Editing a minibinder against the Vsr endonuclease

The target is the DNA mismatch endonuclease Vsr from Prevotellaceae: MSDRLTIEQRHNNMAAIRGRDTKPEILVRKFLWSRGFRYRLNHPRLPGKPDIVLRKYRTCILVNGCFWHGHEGCKYYVVPKSNTGFWMEKIRRNRERDHEVLHRLAEMGWHTIVIWECELKPAVRENTLESLAFTLNHIFLEDHHIRRYELPEEKPAMVAEPDPRHRD

The starting minibinder is: QAEERLAEAKRAAQAELRELGLSLLQVRYLYDKALYALRLAPPEEYEEIIRRFREAFDRMVREFRRRQ

The predicted pose of the binder on its target:
């Protein structure tokens, strides 16, 4: 005789399916896939080894933990009272590394989008993910508009193409 | 000083988004791009880079409002 699931067991199964305990970066990936975005998971040659890389948009997405990366003004960024100096220095170094990663990615021609884990909490998650989709679409439009407006009038030997390195 | 001025512009944009109840993701994206450009540019381009940050932000807000 098969076991019968309780109401609570069914609720727990649905929460697991909906990603209640899912790592923040997995939530982002599922949203992107459901909205038709396509990405790569393993791009080991990129600084910071971003988990989400969208080649069509030349964009890397970084999902940062609020404590570990020192999210200023966030209720989840509270430095412990014990060993405060150690933690402040550790977080300062992490922030420096984060900036170096963003700089290196920009040098290689990548756009970057940072999402804090607190922005993926259930109460604000939908707003954050919709803003992500909007920003990706904006990136694509801006890249094509900037290149198109810059090239056609004075460079007859060139075919107009997007070139993110000349976007000012 | 140019980076400080950009940081002030970022904070003003963040405050505007908070008032509208919108995600801060867009201003972070624009700020990171502007900061990178500032660090590579000669000083005579600093004002233009900061101005372009604010203009890009204002345009994104107008686009958000049209979607309602």

Every structure and binding effect here is a computer prediction, not a measurement.

The first mutant is L22M+D32H+F64Y. The binder's L22 sits in a loop with no steady contact, D32 on helix 2 grazes the target's L102, and F64 on helix 3 rests on the target's F134. The mutant is predicted to strengthen binding and becomes the incumbent. H32 lies against the target's L102 and V114, while M22 only brushes N127 and Y64 has no lasting partner. The binder's Y36 and R39 also gain contacts on the target helix carrying H99 and H103. A ring probably suits the greasy L102 and V114 better than a carboxylate does, though the edits share the credit.

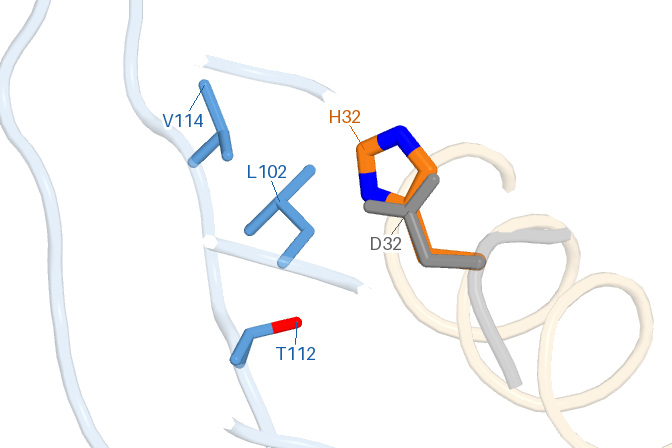
D32H beside the target's L102, T112 and V114, with the old side chain gray, the new one orange and target residues blue. Dashes in these pictures mark polar contacts in a single prediction; the text follows the consensus of the predictions, so the two can differ.

Next is L25W+Y29F+M60D. On helix 2, L25 nestles against the target's I113, I115 and L132, and Y29 hydrogen-bonds to H111 while touching T135 and I139. M60, on helix 3, leans on the target's F134. Predicted affinity is lower. The binder docks differently, with W25 at the target's E130, S131 and F134, F29 along the stretch from F134 to E142, and D60 out of steady contact. Tryptophan may be too large for leucine's spot, but a hydroxyl and a hydrophobic contact disappear too.

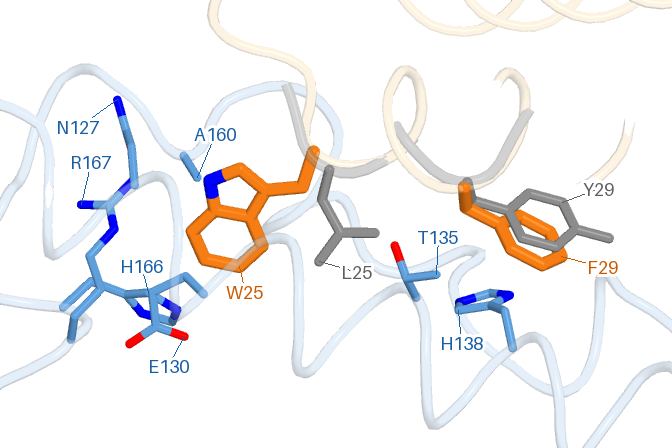
Y29F and L25W, superimposed near the target's N127, E130, T135 and H138.

Y29T+Y36W+R67L replaces the tyrosine at the target's H111, along with Y36, which bonds to the target's H99 and covers L102, H103 and A106. R67, on helix 3, skims the target's F134. This is predicted to weaken binding sharply. W36 and L67 both find packing, but T29 hardly reaches the target, and the binder's L25 and R28 lose their packing on I115 and V114. Threonine is probably too short to stand in for the ring.

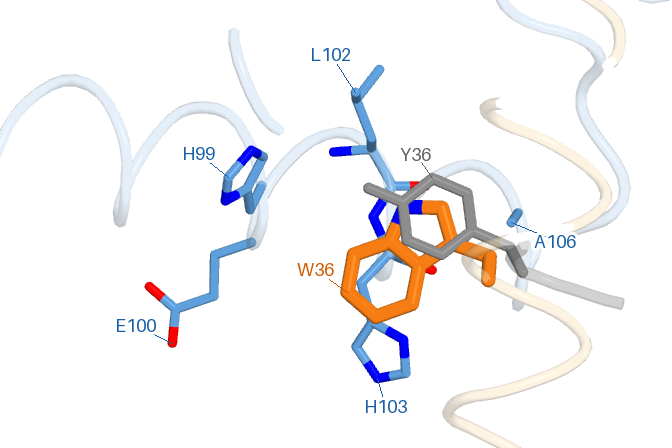
Y36W with the target's H99, L102, H103 and A106.

In S23T+Q26L+R28V, the loop residue S23 and helix 2's Q26 have only glancing contacts around the target's S131. R28 lies on the target's V114, hydrogen-bonds to its backbone and forms a salt bridge with E119. Predicted affinity falls steeply. T23 settles on the target's N127 and L26 stays marginal, while V28 merely grazes V114. Valine's side chain can make neither of arginine's polar links, so it is the likeliest culprit.

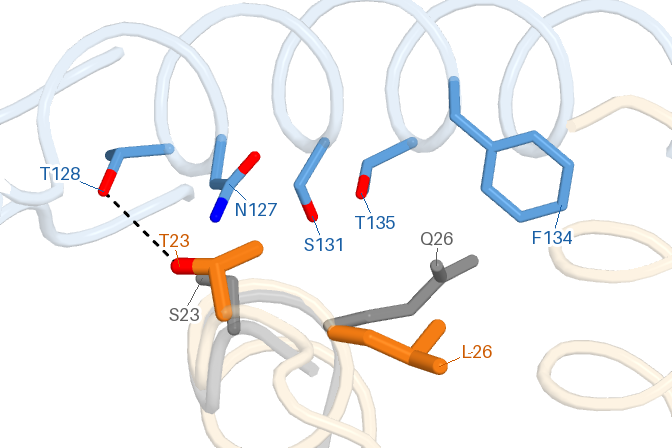
S23T and Q26L near the target's N127, S131, F134 and T135.

Q26E+Y29L+Y36F changes the lightly engaged Q26 and both tyrosines that bond to target histidines, Y29 at H111 and Y36 at H99. Predicted binding is far weaker. No reliable docking emerges, so there are no new contacts to read. Removing both hydroxyls while adding a charge may be too much at once.

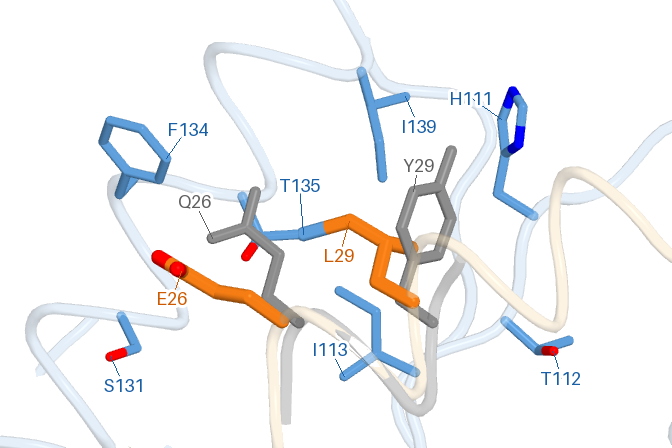
Y29L and Q26E with the target's H111, S131, T135 and I139.

Then comes Q26G+L35D+E47D. Q26 brushes the target's S131, F134 and T135, L35 on helix 2 brushes H99, and E47 on helix 3 has no steady partner. Predicted affinity rises, and this mutant is the new incumbent. G26 scarcely meets the target's T135, and neither aspartate holds a contact. The binder's Y36 trades the target's H99 and L102 for E107, and Y64 settles on F134. Glycine may let the helix seat more comfortably, but the contacts do not clearly explain the gain.

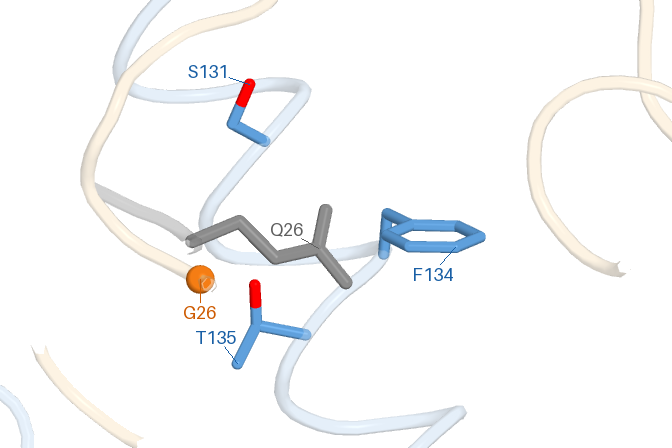
Q26G beside the target's S131, F134 and T135.

G21M+L25Y+E63Y alters three contact points. The loop's G21 makes a backbone hydrogen bond to the target's N127, L25 sits among I113, I115, L132 and T135, and helix 3's E63 touches F134 and bonds to H138. The mutant is predicted to weaken binding greatly, and no dependable pose is found. All three side chains grow, so crowding is plausible, but its source is unclear.

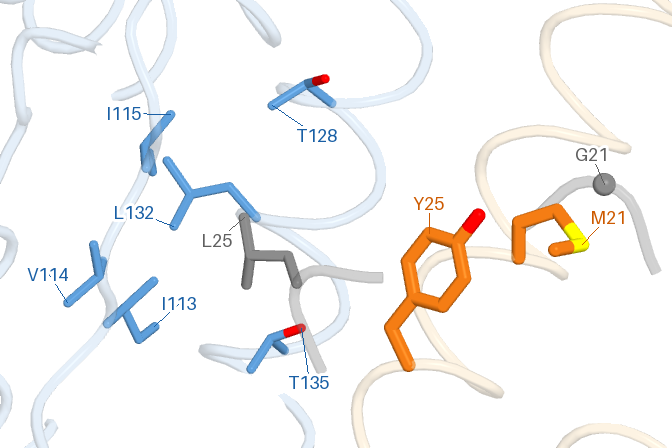
L25Y and G21M, superimposed near the target's I113, I115, L132 and T135.

Y36R on its own replaces a ring lying across the target's H103, A106 and E107. Predicted affinity is about the same, so the incumbent stays. R36 still packs against H103 and A106 and adds a hydrogen bond to H103. Arginine's long stem and flat tip seem an adequate substitute on this partly polar surface.

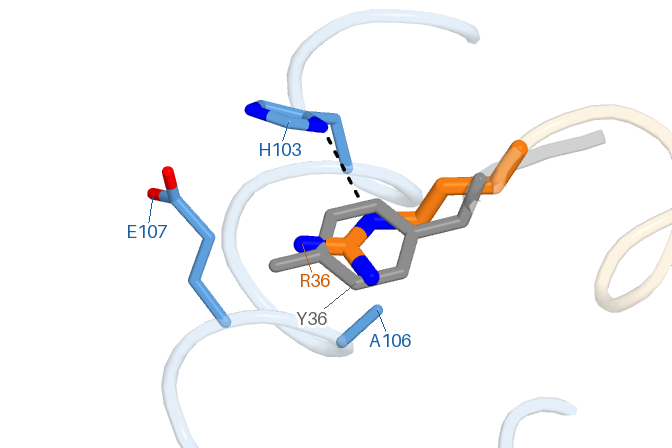
Y36R with the target's H103, A106 and E107.

R28H+K33L+R66Y changes the arginine linked to the target's V114 and E119. Its companions, K33 on helix 2 and R66 on helix 3, only skim the target's H111 and Y149. The edits leave predicted binding essentially level and are not kept. H28 hydrogen-bonds to E119, while L33 and Y66 have no steady contact. Keeping a polar link to E119 may be why histidine passes where the valine mutant did not, though new packing by binder residues 23 to 25 could also compensate. The binder's Y29 loses its bond to H111, so that bond appears dispensable here.

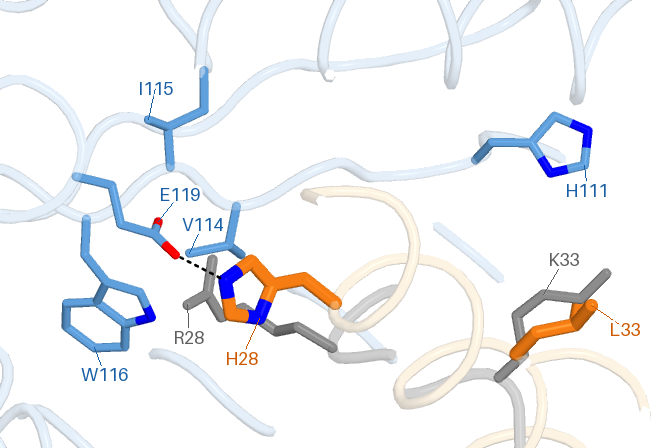
R28H and K33L near the target's H111, V114 and E119.

E63S shortens the glutamate that touches the target's F134 and hydrogen-bonds to H138. Predicted affinity hardly moves, and the incumbent stands. S63 keeps only the F134 contact, suggesting that the bond to H138 is worth little.

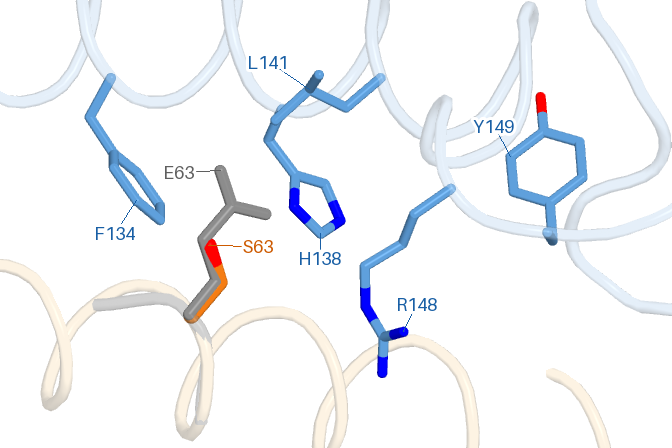
E63S with the target's F134, H138 and L141.

M60F edits the methionine resting on the target's F134 and H138. It is predicted to strengthen binding and takes over as incumbent. F60 keeps both partners and adds T135. In the binder's loop, M22 now reaches the target's F134 and S23 makes a backbone hydrogen bond to S131, although L25 slips off I115. This gain belongs to one edit. A broad, rigid ring probably covers the aromatic patch better than methionine, which also fits aspartate's loss of contact here earlier.

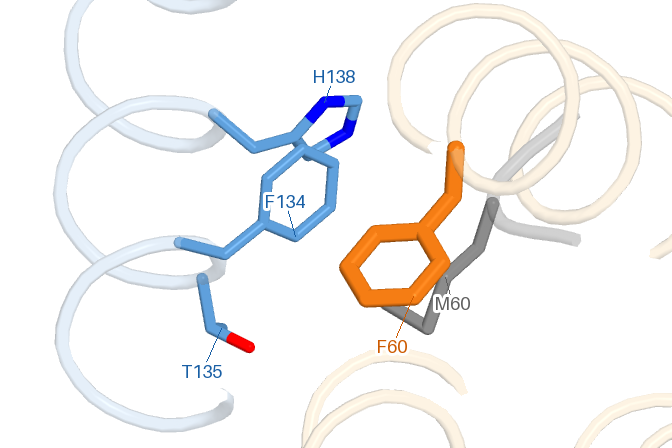
M60F beside the target's F134, T135 and H138.

Y36R returns on the new incumbent, where the tyrosine still spans the target's H103, A106 and E107. Again predicted binding is little changed, and tyrosine stays. R36 now lies on A106 and E107 without the bond to H103, so the tolerance does not seem to depend on that bond.

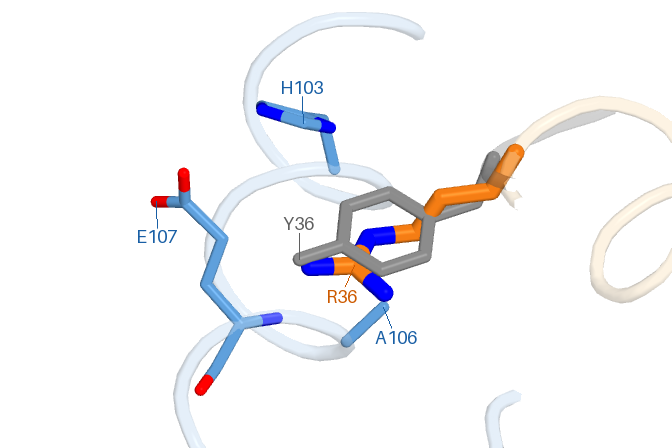
Y36R near the target's H103, A106 and E107.

Y29W enlarges the ring that bonds to the target's H111 and packs against H111 and I139. Predicted affinity is much lower. The pose shifts, W29 moves to the target's F134, H138, I139 and E142, and the binder's L25 loses T135. With smaller residues also appearing only in losing mutants, this site seems to favor tyrosine's particular size, shape and polar tip.

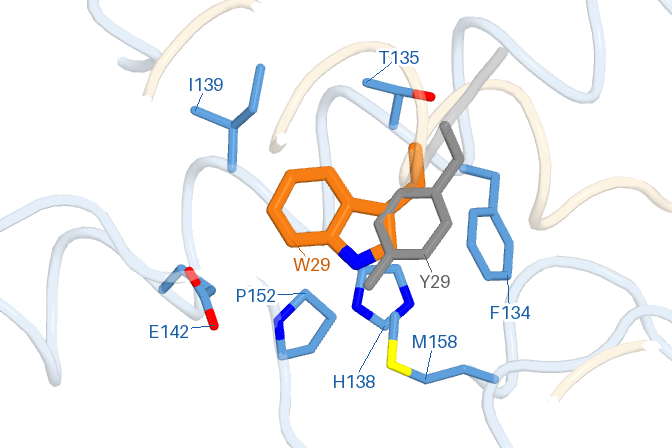
Y29W, superimposed near the target's F134, T135, H138, I139 and E142.

R65K swaps a helix 3 residue with no steady target contact. The effect on predicted binding is negligible, and the edit is dropped. K65 is equally unengaged, and a new hydrogen bond from the binder's D35 to the target's H103 brings no evident benefit.

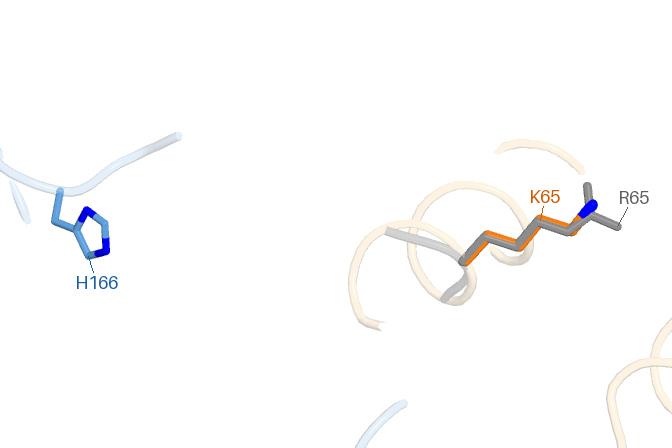
R65K with the target's H166.

In L25F+G26S+E63D, L25 starts against the target's S131, L132 and T135, G26 just meets T135, and E63 touches F134. The combination is predicted to weaken binding. Yet F25 adds the target's I113 and T128, S26 bonds to T135 and D63 bonds to H138. Meanwhile the binder's Y29 loses both its packing and its bond at H111. Extra bulk at 25 and 26 may lever the tyrosine away, costing more than the new contacts return.

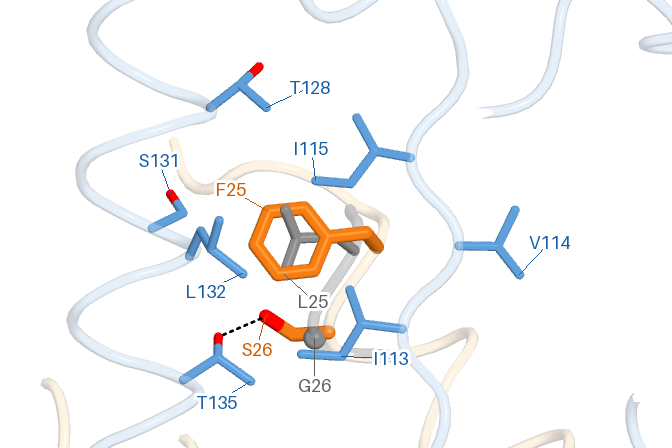
L25F and G26S with the target's I113, T128, S131, L132 and T135.

M22L+L25E+R66K changes M22, which touches the target's F134, the leucine seated by L132, and the unengaged R66. Predicted affinity drops a long way. The binder adopts another pose, with E25 close to the target's like-charged E130 and neither L22 nor K66 in steady contact. A carboxylate is probably unwelcome in leucine's hydrophobic seat.

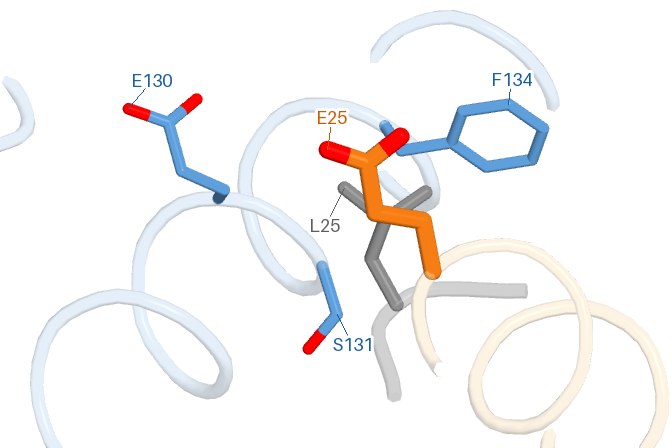
L25E, superimposed near the target's E130, S131 and F134.

R66S trims an arginine that has no lasting contact. Predicted binding holds steady, and the incumbent remains. S66 also stays free of the target, so this position seems to matter little.

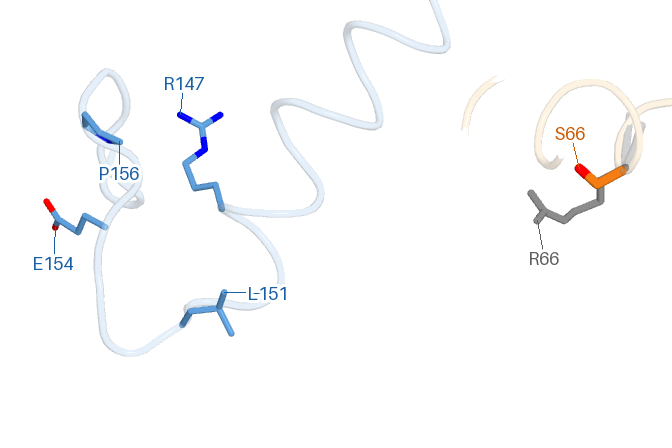
R66S with the target's R147, L151, E154 and P156.

L25T+Y36H+E63S shrinks the residues at the target's L132, at its H103 to E107 patch and at F134, respectively. The mutant is predicted to weaken binding severely. In a different pose, T25 sits by the target's S131 and F134, H36 moves to H111, and S63 loses contact. E63S was harmless alone on an earlier incumbent, which points to the other edits, perhaps chiefly the loss of leucine's hydrophobic reach.

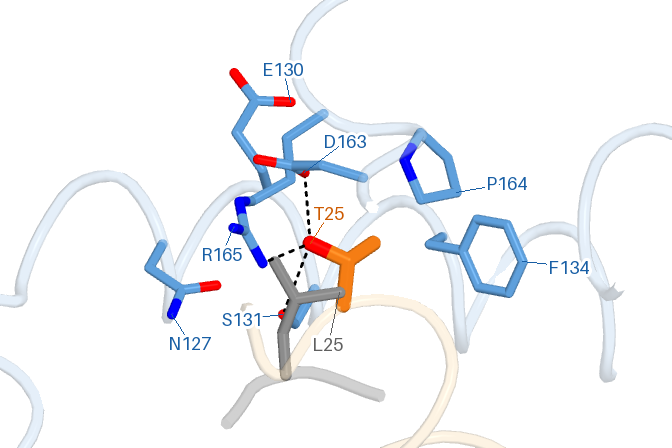
L25T, superimposed near the target's N127, E130, S131 and F134.

R39K+E63Q+R67E edits helix 2's R39, which grazes the target's H99 and H103, plus E63 and R67, both on F134. Predicted affinity is comparable to the incumbent's, and the edits are not kept. K39 still skims H99, Q63 and E67 both touch F134, and Q63 bonds to H138. Even a charge reversal is tolerated, suggesting that these contacts rely more on the side chains' carbon stems than on their charges.

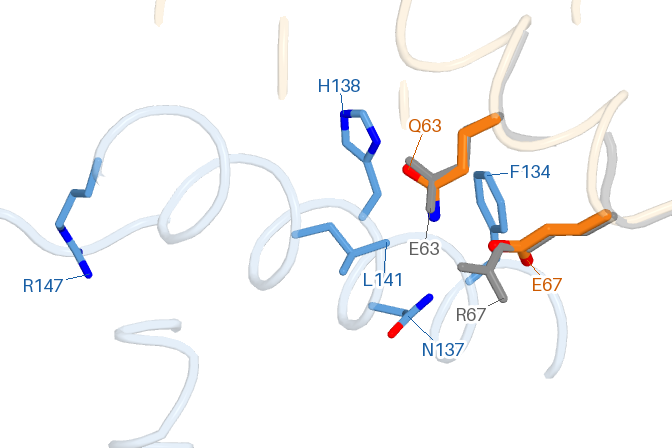
E63Q and R67E with the target's F134, N137 and H138.

The best design carries L22M+Q26G+D32H+L35D+E47D+M60F+F64Y. It has a confidently modelled interface and much higher predicted affinity than the start: QAEERLAEAKRAAQAELRELGMSLLGVRYLYHKADYALRLAPPEEYDEIIRRFREAFDRFVREYRRRQ

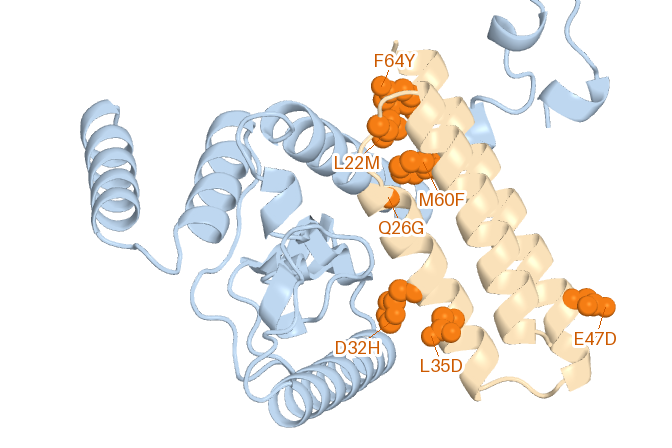
The final complex, with the target pale blue, the binder pale orange and side chains that differ from the start as orange spheres.

The predictions favor a binder that covers the target's F134, T135 and H138 with an aromatic ring at position 60, with M22, Y64 and the stems of residues 63 and 67 also gathered around F134. On helix 2, they favor leucine at 25 against the target's L132, tyrosine at 29 against H111 and I139, and arginine or perhaps histidine at 28 to reach E119. Glycine at 26 and histidine at 32, by the target's L102, belong to the favored design, though neither was tested alone. Position 36 takes tyrosine or arginine against the target's A106 and E107, and positions 63, 65 and 66 allow some variety.

They disfavor tryptophan at 29 and, on the evidence of combined edits, smaller residues at 29, bulkier or polar ones at 25, valine at 28 and aspartate at 60. Extra hydrogen bonds at the rim bring little predicted benefit, and keeping L25 and Y29 seated appears to matter more.